The target was a bacterial 2-oxo-4-hydroxy-4-carboxy-5-ureidoimidazoline decarboxylase.

Target sequence: MQTYSLSQINQMTQTEFIAALGSIFEASPWVAEQAELKRPFETIEILYKTMVAIVKNSNSQQQLALIRTHPDLGSKAKMAESSVKEQAGVGLDRLTSAEYQYFHQLNQTYKDKFGFPFIIAVKNHTKTSILAAFEQRLNHSKEQEKITALEEIYKIAKFRLYEKTVR

Starting minibinder: NEEDEGLSEEERQARNREIFMLFMFILLYQQNGDSEENKKQIEEAREELMELLEEAKPNPELYQFFMEMYEFIMQ

Modelled complex:
């Protein structure tokens, strides 16, 4: 894995900066493109806060596009199920667990209510705490959940940025 | 008669439950990116998942279902 010092980040070309940091925000290199224009950074934390501020100051359409570009948990699982159901026939419905069906229903309900995929920064979560967060967040308004989803994206971005950088 | 000999219905449901929770956990780590920490967590989940899938081998429909889901998810 390639890591970068703060000095390297501040001195690399624009093309190199975007290649290195363009994926910090999922499929949203425009965040790195705008952050590049604000170099030099005094610390990695300031770089992180600059990227977050770029997202926070973007319009609602850009924010929703950022959220929506994240992989949808249910779509991949559903496509796999459809492929297997075509092969196996009748027995597969009894083979899935109530918990899996519950997760699928939660994910579909979430997407129907909010219009974007469920996003959670999984570092420091257990399987149990993730399920509890999923259930609690379904009680949010659309406006509250958009803010929450962006906050989780910021946490994911922080972990991605800090892993790619040295002090 | 569901081919999971040696397991009660409760034990079979618990195993299936854990397998699907591991699938969801892998999907969440994939969503979070390909950091080295996430790759390690995916590998640990994969190892646990494969142990549970071996327990499903006496039921070939179940085993094939889980293996195909696994392969699709890990693409």
């Amino acid at each position: 894995m390639q890591t970068y010092s703060l000095s390297q980040i501040n001195q690399m070309t624009q093309t190199e900066f975007i290649a290195a940091l363009g994926s910090i925000f999922e499929a949203s290199p425009w965040v790195a493109e705008q952050a590049e224009l604000k170099r030099p950074f005094e610390t990695i934390e300031i770089l992180y806060k600059t990227m977050v501020a770029i997202v926070k100051n973007s319009n609602s359409q850009q924010q929703l596009a950022l959220i929506r570009t994240h992989p949808d948990l249910g779509s991949k699982a559903k496509m796999a199920e459809s492929s297997v159901k075509e092969q196996a026939g009748v027995g597969l419905d009894r083979l899935t667990s109530a918990e899996y069906q519950y997760f699928h229903q939660l994910n579909q309900t979430y997407k129907d209510k909010f219009g974007f995929p469920f996003i959670i920064a999984v570092k420091n979560h257990t399987k149990t705490s993730i399920l509890a967060a999923f259930e609690q967040r379904l009680n949010h308004s659309k406006e509250q959940e958009k803010i929450t989803a962006l906050e989780e994206i910021y946490k994911i971005a922080k972990f991605r940025l800090y892993e790619k950088t040295v002090r | 008669n569901e081919e999971d000999e040696g397991l009660s219905e409760e034990e079979r449901q618990a195993r299936n439950r854990e397998i699907f929770m591991l699938f969801m956990f892998i999907l969440l780590y994939q969503q979070n990116g390909d950091s080295e920490e996430n790759k390690k967590q995916i590998e640990e989940a994969r190892e646990e998942l494969m142990e549970l899938l071996e327990e499903a081998k006496p039921n070939p429909e179940l085993y094939q279902f889980f293996m195909e889901m696994y392969e699709f998810i890990m693409q």

All structures and outcomes below were predicted by computation, and none was checked by experiment.

## Trial 1

R12K/F65Y ranked about level with the starting design, which remained the template for further replacements. Binder position 12, in helix 1, had no stable target contact with either side chain. In helix 3, Y65 lay against target V84 and L92 as phenylalanine had, suggesting room for the added hydroxyl.

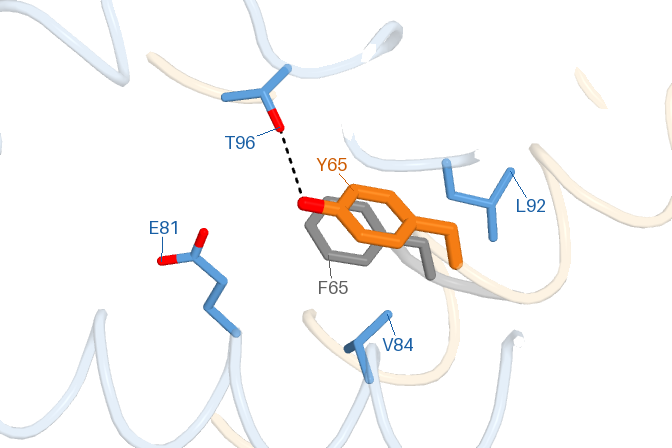
F65Y near target V84 and L92, with the old side chain gray, the new one orange and target residues blue. Here and below, any dashes link polar atoms that lie close in one sampled model; the text counts only contacts that most of the models share.

## Trial 2

With E18F/F25Y, the modelled interface deteriorated sharply, and the pair was dropped. In the template's helix 1, E18 formed a salt bridge with target K127, while F25 rested against target K127 and I130. The variant could not be placed reliably, so the lost charge and the added bulk were both possible causes.

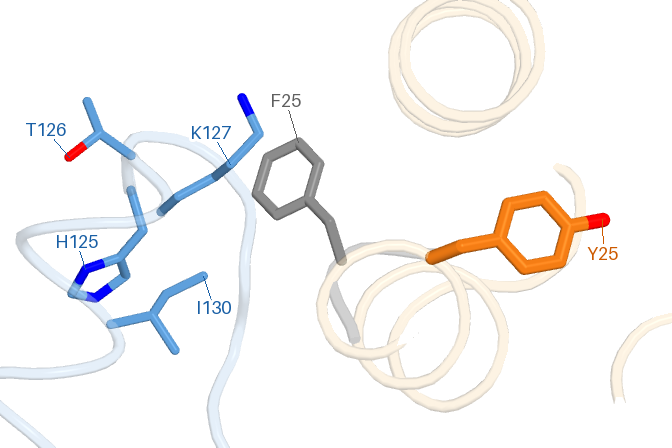
F25Y overlaid on the template's pose, beside target K127 and I130.

## Trial 3

F25L/L28D ranked far worse and was discarded. Binder L28, in helix 1, had sat among target L73, V122 and I130. No dependable binding arrangement emerged, but burying a carboxylate among those hydrocarbon side chains would probably be costly. The effect of binder L25 could not be separated.

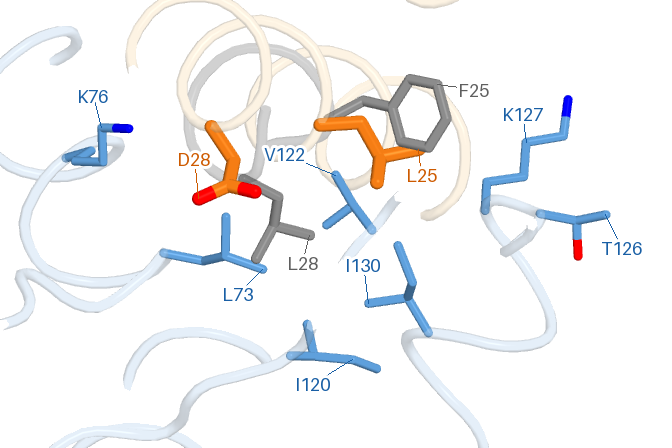
F25L/L28D with target L73, V122, K127 and I130.

## Trial 4

E2F/N32S was expected to reduce affinity greatly, and the template stood. Binder E2 lay in a loop without steady target contact, whereas N32, ending helix 1, hydrogen-bonded to the backbone of target I120 and V122. Serine may have been too short to bridge those groups, although the variant's placement was too uncertain to tell.

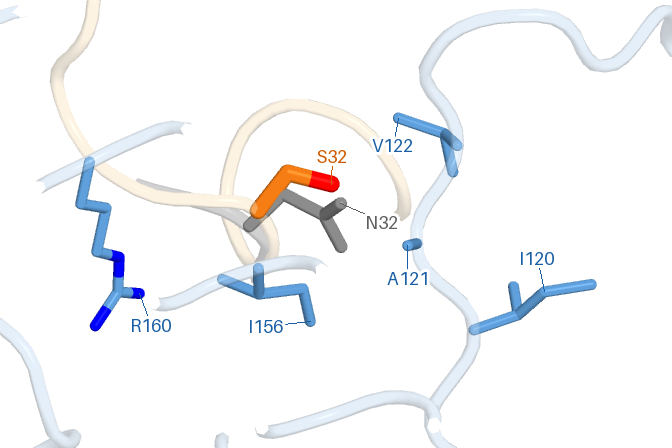
N32S superimposed on the template's pose, near target I120, V122 and I156.

## Trial 5

E2L/Q31N ranked worse and was not kept. Binder position 2 still made no lasting contact. In helix 1, Q31 had hydrogen-bonded to the backbone of target P71 and F118 and touched target P71, L73 and I119; N31 kept only the packing against P71. One methylene shorter, its amide probably fell short of the backbone partners.

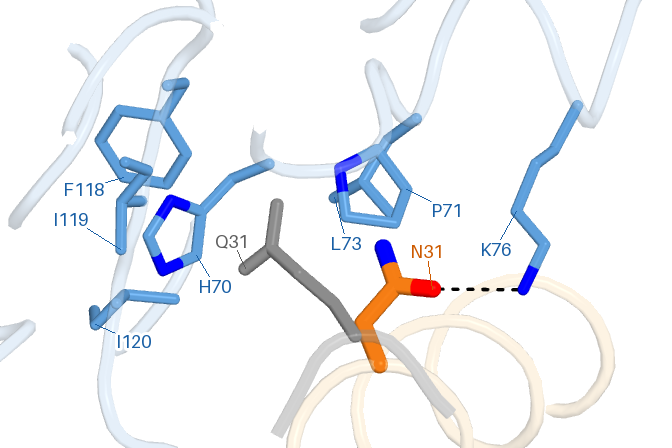
Q31N among target P71, L73, F118 and I119.

## Trial 6

The modelled interface improved with E68V/F72I, and this variant became the template. Both replacements lay in helix 3. V68 retained glutamate's contact with target V84, while I72 kept target M79 and A80 and added K76. Valine plausibly suited its nonpolar neighbor better than a carboxylate did, but neither replacement was tested alone.

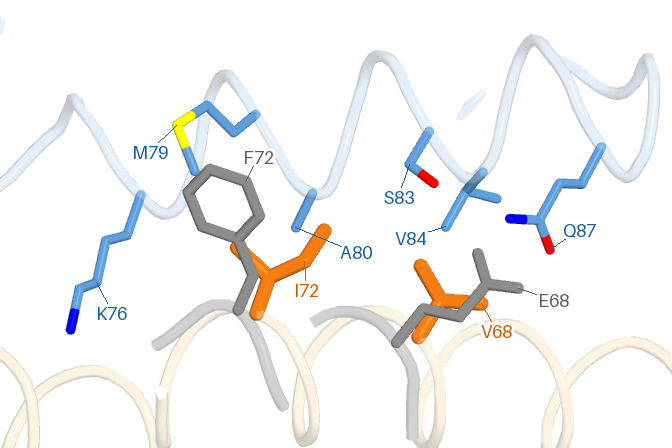
E68V/F72I facing target K76, M79, A80 and V84.

## Trial 7

Q13R/N32Q/G33F was expected to enhance affinity, and all three replacements were carried forward. In helix 1, R13 gained a salt bridge with target E99, and Q32 preserved the hydrogen bonds to the backbone of target I120 and V122. In the following loop, G33 had only grazed target R160, whereas F33 lay against target V122, K123, I156, F159 and R160. Covering this largely nonpolar surface probably helped, though the salt bridge may also have contributed.

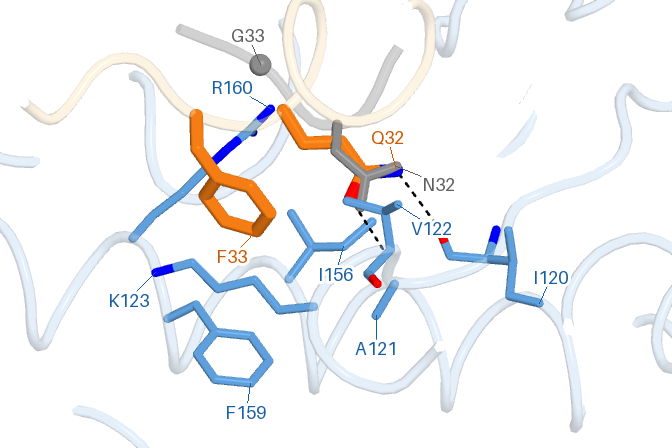
N32Q/G33F with target I120, V122, I156, F159 and R160.

## Trial 8

E48A/E61F ranked worse, leaving the template unchanged. Alanine removed the salt bridge between binder E48, in helix 2, and target K127. In helix 3, F61 touched target L95 just as glutamate had. The ring found no new partner and apparently did not compensate for the lost charge pair.

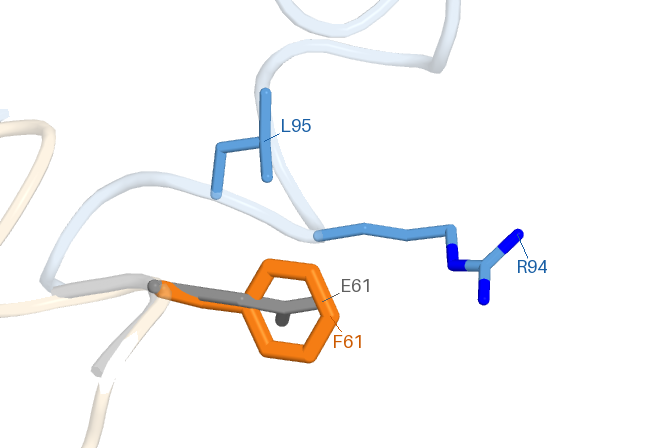
E61F beside target R94 and L95.

## Trial 9

After M24F/F25V/F33G, the modelled interface deteriorated greatly, and the set was rejected. In helix 1, F24 traded methionine's contacts with target F103 and L131 for F118 and I130. Binder V25 kept target K127 but lost V122 and T126, and binder G33 gave up the patch around target F159. Reduced packing was a likely cause, with each replacement's share unknown.

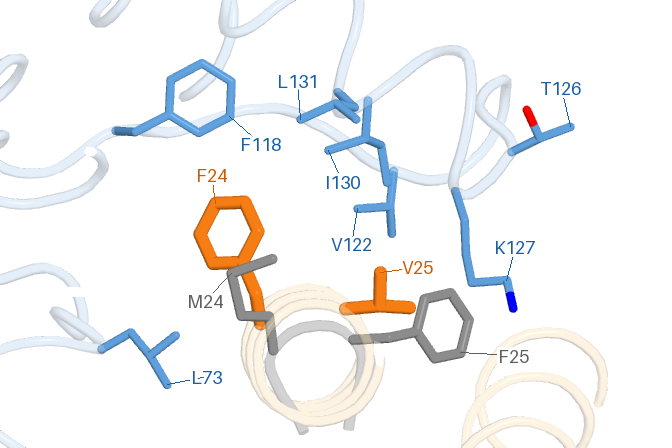
M24F/F25V near target L73, F118, K127 and I130.

## Trial 10

Y29P/F33I ranked much worse and was set aside. Binder Y29 had leaned on target V122 and K123, which binder F33 also contacted. The variant had no trustworthy placement. Proline, lacking a backbone NH, may have distorted helix 1, and isoleucine may have covered less surface than the ring.

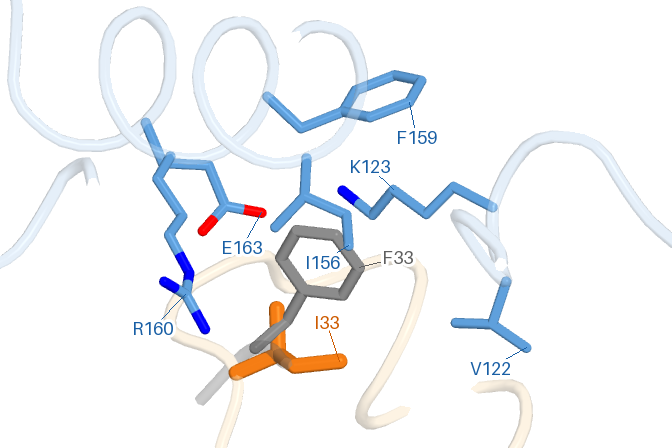
F33I laid onto the template's pose, by target V122, I156 and F159.

## Trial 11

L28I/Q64N was expected to reduce affinity and was not adopted. Binder I28 still met target L73 and V122 but lost I120 and I130. Position 64, in helix 3, merely exchanged a faint contact with target Q87 for one with A88. Branching nearer the backbone seemed to fit the hydrophobic cluster less well than leucine's shape.

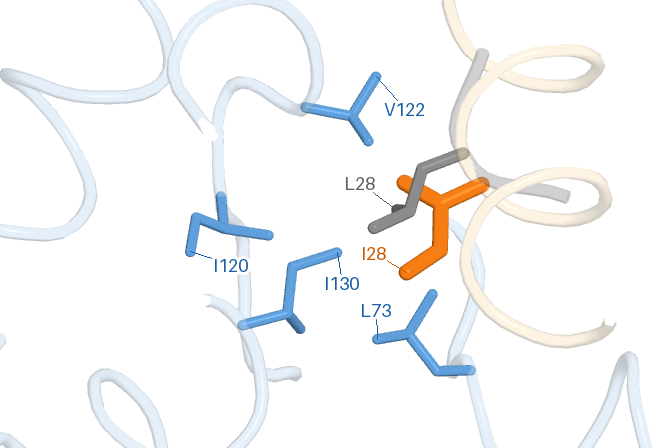
L28I amid target L73, I120, V122 and I130.

## Trial 12

R17F/F25P/S35K made the modelled interface deteriorate severely, so the template was retained. Binder R17 had contacted target L131, F25 had covered target V122, T126 and K127, and loop residue S35 had brushed target M1 and E163. The new contacts could not be established, but proline within helix 1 plausibly disturbed both the helix and its packing.

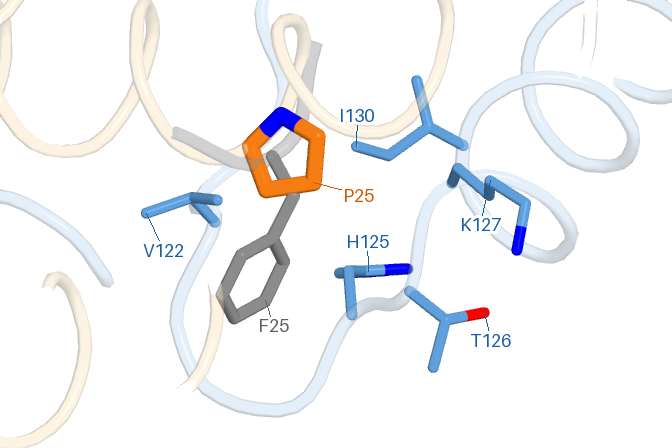
F25P next to target V122, T126 and K127.

## Trial 13

L27E/Q64H ranked better and supplied the next template. In helix 1, E27 kept leucine's contacts with target L73 and K76, perhaps benefiting from the lysine's positive charge. Where binder Q64 had only skimmed target Q87, H64 hydrogen-bonded to it and also met target V84. Either replacement could have produced the gain.

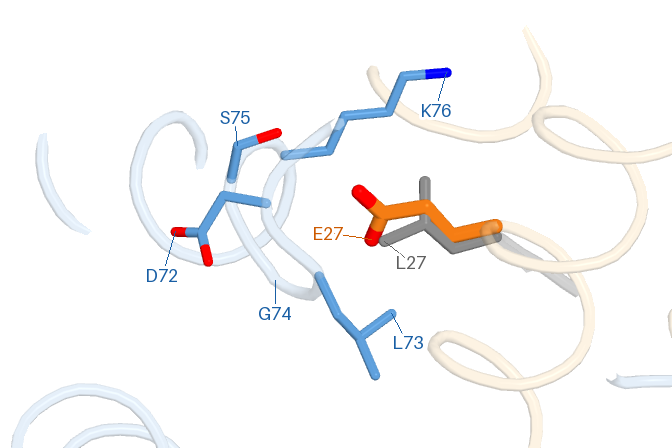
L27E alongside target L73, G74, S75 and K76.

## Trial 14

A large reduction in affinity was expected from N16D/Q32M/F65R, which was discarded. In helix 1, D16 lost a marginal contact with target E99. Binder M32 touched target I156 and F159 but, having no side-chain amide, lost the hydrogen bonds to target I120 and V122. Binder F65 had spanned target A80, E81, V84, T96 and Y100, whereas R65 reached only V84. Both the polar and the packing losses probably mattered.

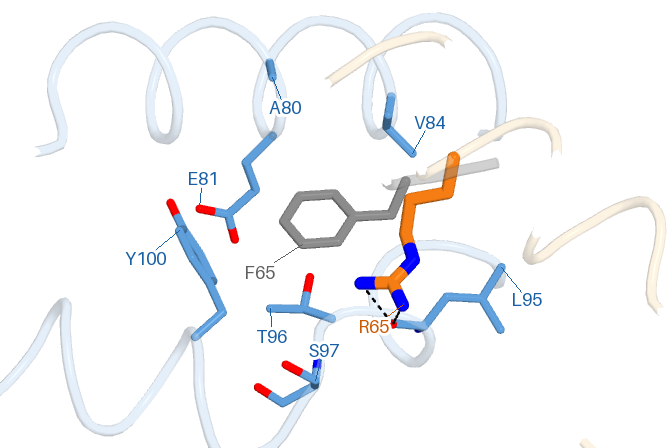
F65R with target A80, V84, T96 and Y100.

## Trial 15

L28K/Y29L ranked far worse and went no further. Binder L28 had nestled against target L73, I120, V122 and I130, and Y29 against target V122 and K123. No reliable complex was obtained. As with aspartate earlier, a charge at binder position 28 probably suited the nonpolar site poorly, though losing the tyrosine ring may have added to the cost.

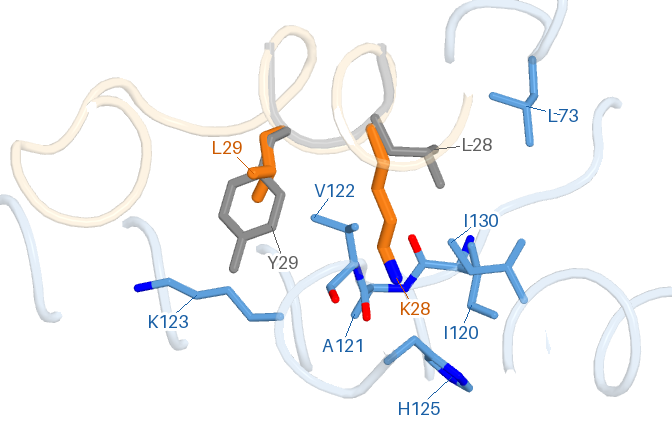
L28K/Y29L overlaid on the template's pose, near target L73, V122 and K123.

## Trial 16

With F33G/F65Y, the modelled interface deteriorated, and neither replacement was kept. Binder G33 again vacated the surface around target I156 and F159. Binder Y65 held target E81 and V84 but lost A80, T96 and Y100. The near-neutral first trial pointed toward glycine as the cause, but tyrosine had shed no contacts there and could have been harmful here.

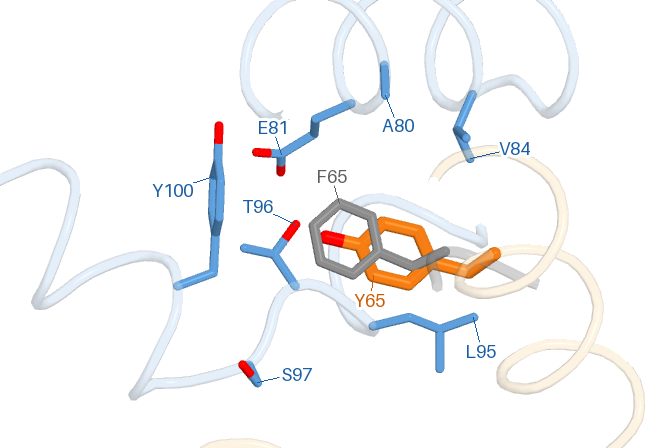
F65Y beside target E81, V84, T96 and Y100.

## Trial 17

F25Y/F33K was expected to reduce affinity substantially, and the template held. Binder Y25 kept target V122, T126 and K127, so its contacts revealed no penalty. Binder K33 left the hydrophobic patch, touched target M1 and R160, and came close to target K164. Lost packing and repulsion between positive charges offered a plausible explanation.

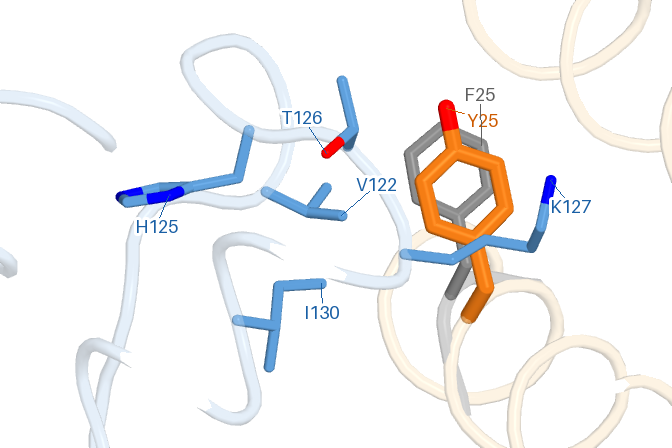
F25Y against target V122, T126 and K127.

## Trial 18

With E18D/F25I, the modelled interface improved, and both replacements were kept. Binder D18 still touched target K127 but lost the salt bridge. Binder I25 retained target T126 and K127 and exchanged V122 for I130, while binder E27 gained a hydrogen bond to the backbone of target S75. Helix 1 may have seated more favorably, though these mixed changes did not fully explain the gain.

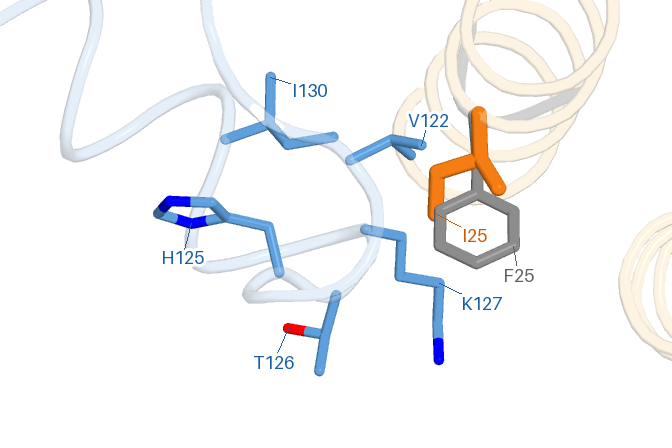
F25I beside target V122, T126, K127 and I130.

## Final design

The best design carried Q13R/E18D/F25I/L27E/N32Q/G33F/Q64H/E68V/F72I. It ranked far better than the start, and its interface was predicted with confidence.

Final sequence: NEEDEGLSEEERRARNRDIFMLFMIIELYQQQFDSEENKKQIEEAREELMELLEEAKPNPELYHFFMVMYEIIMQ

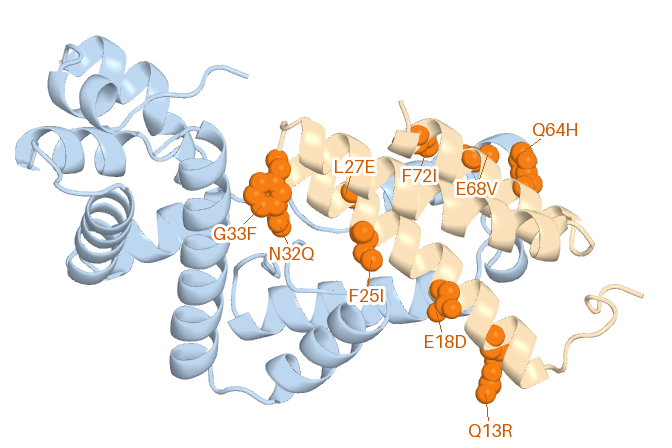
The final complex, with the target pale blue, the binder pale orange and side chains that differ from the start as orange spheres.

## What the predictions favored

Because replacements always came in groups, preferences at single positions remained inferences. Binder helix 1 and the following loop carried much of the interface. The predictions favored leucine at 28 against target L73, I120 and V122, and phenylalanine at 33 over target I156 and F159. They also favored amides able to reach the target backbone: glutamine at 31, and glutamine or asparagine at 32. Isoleucine suited binder position 25, near target I130, and glutamate at 27 hydrogen-bonded to target G74 and S75.

In helix 3, the favored binder residues were nonpolar F65, V68 and I72 around target A80 and V84, with H64 bonding to target Q87. In helix 2, an acid at 48 complemented target K127.

On the binder, the predictions argued against charge or isoleucine at 28, proline within helix 1, a shorter side chain at 31, loss of the amide at 32, glycine, isoleucine or lysine at 33, and arginine at 65.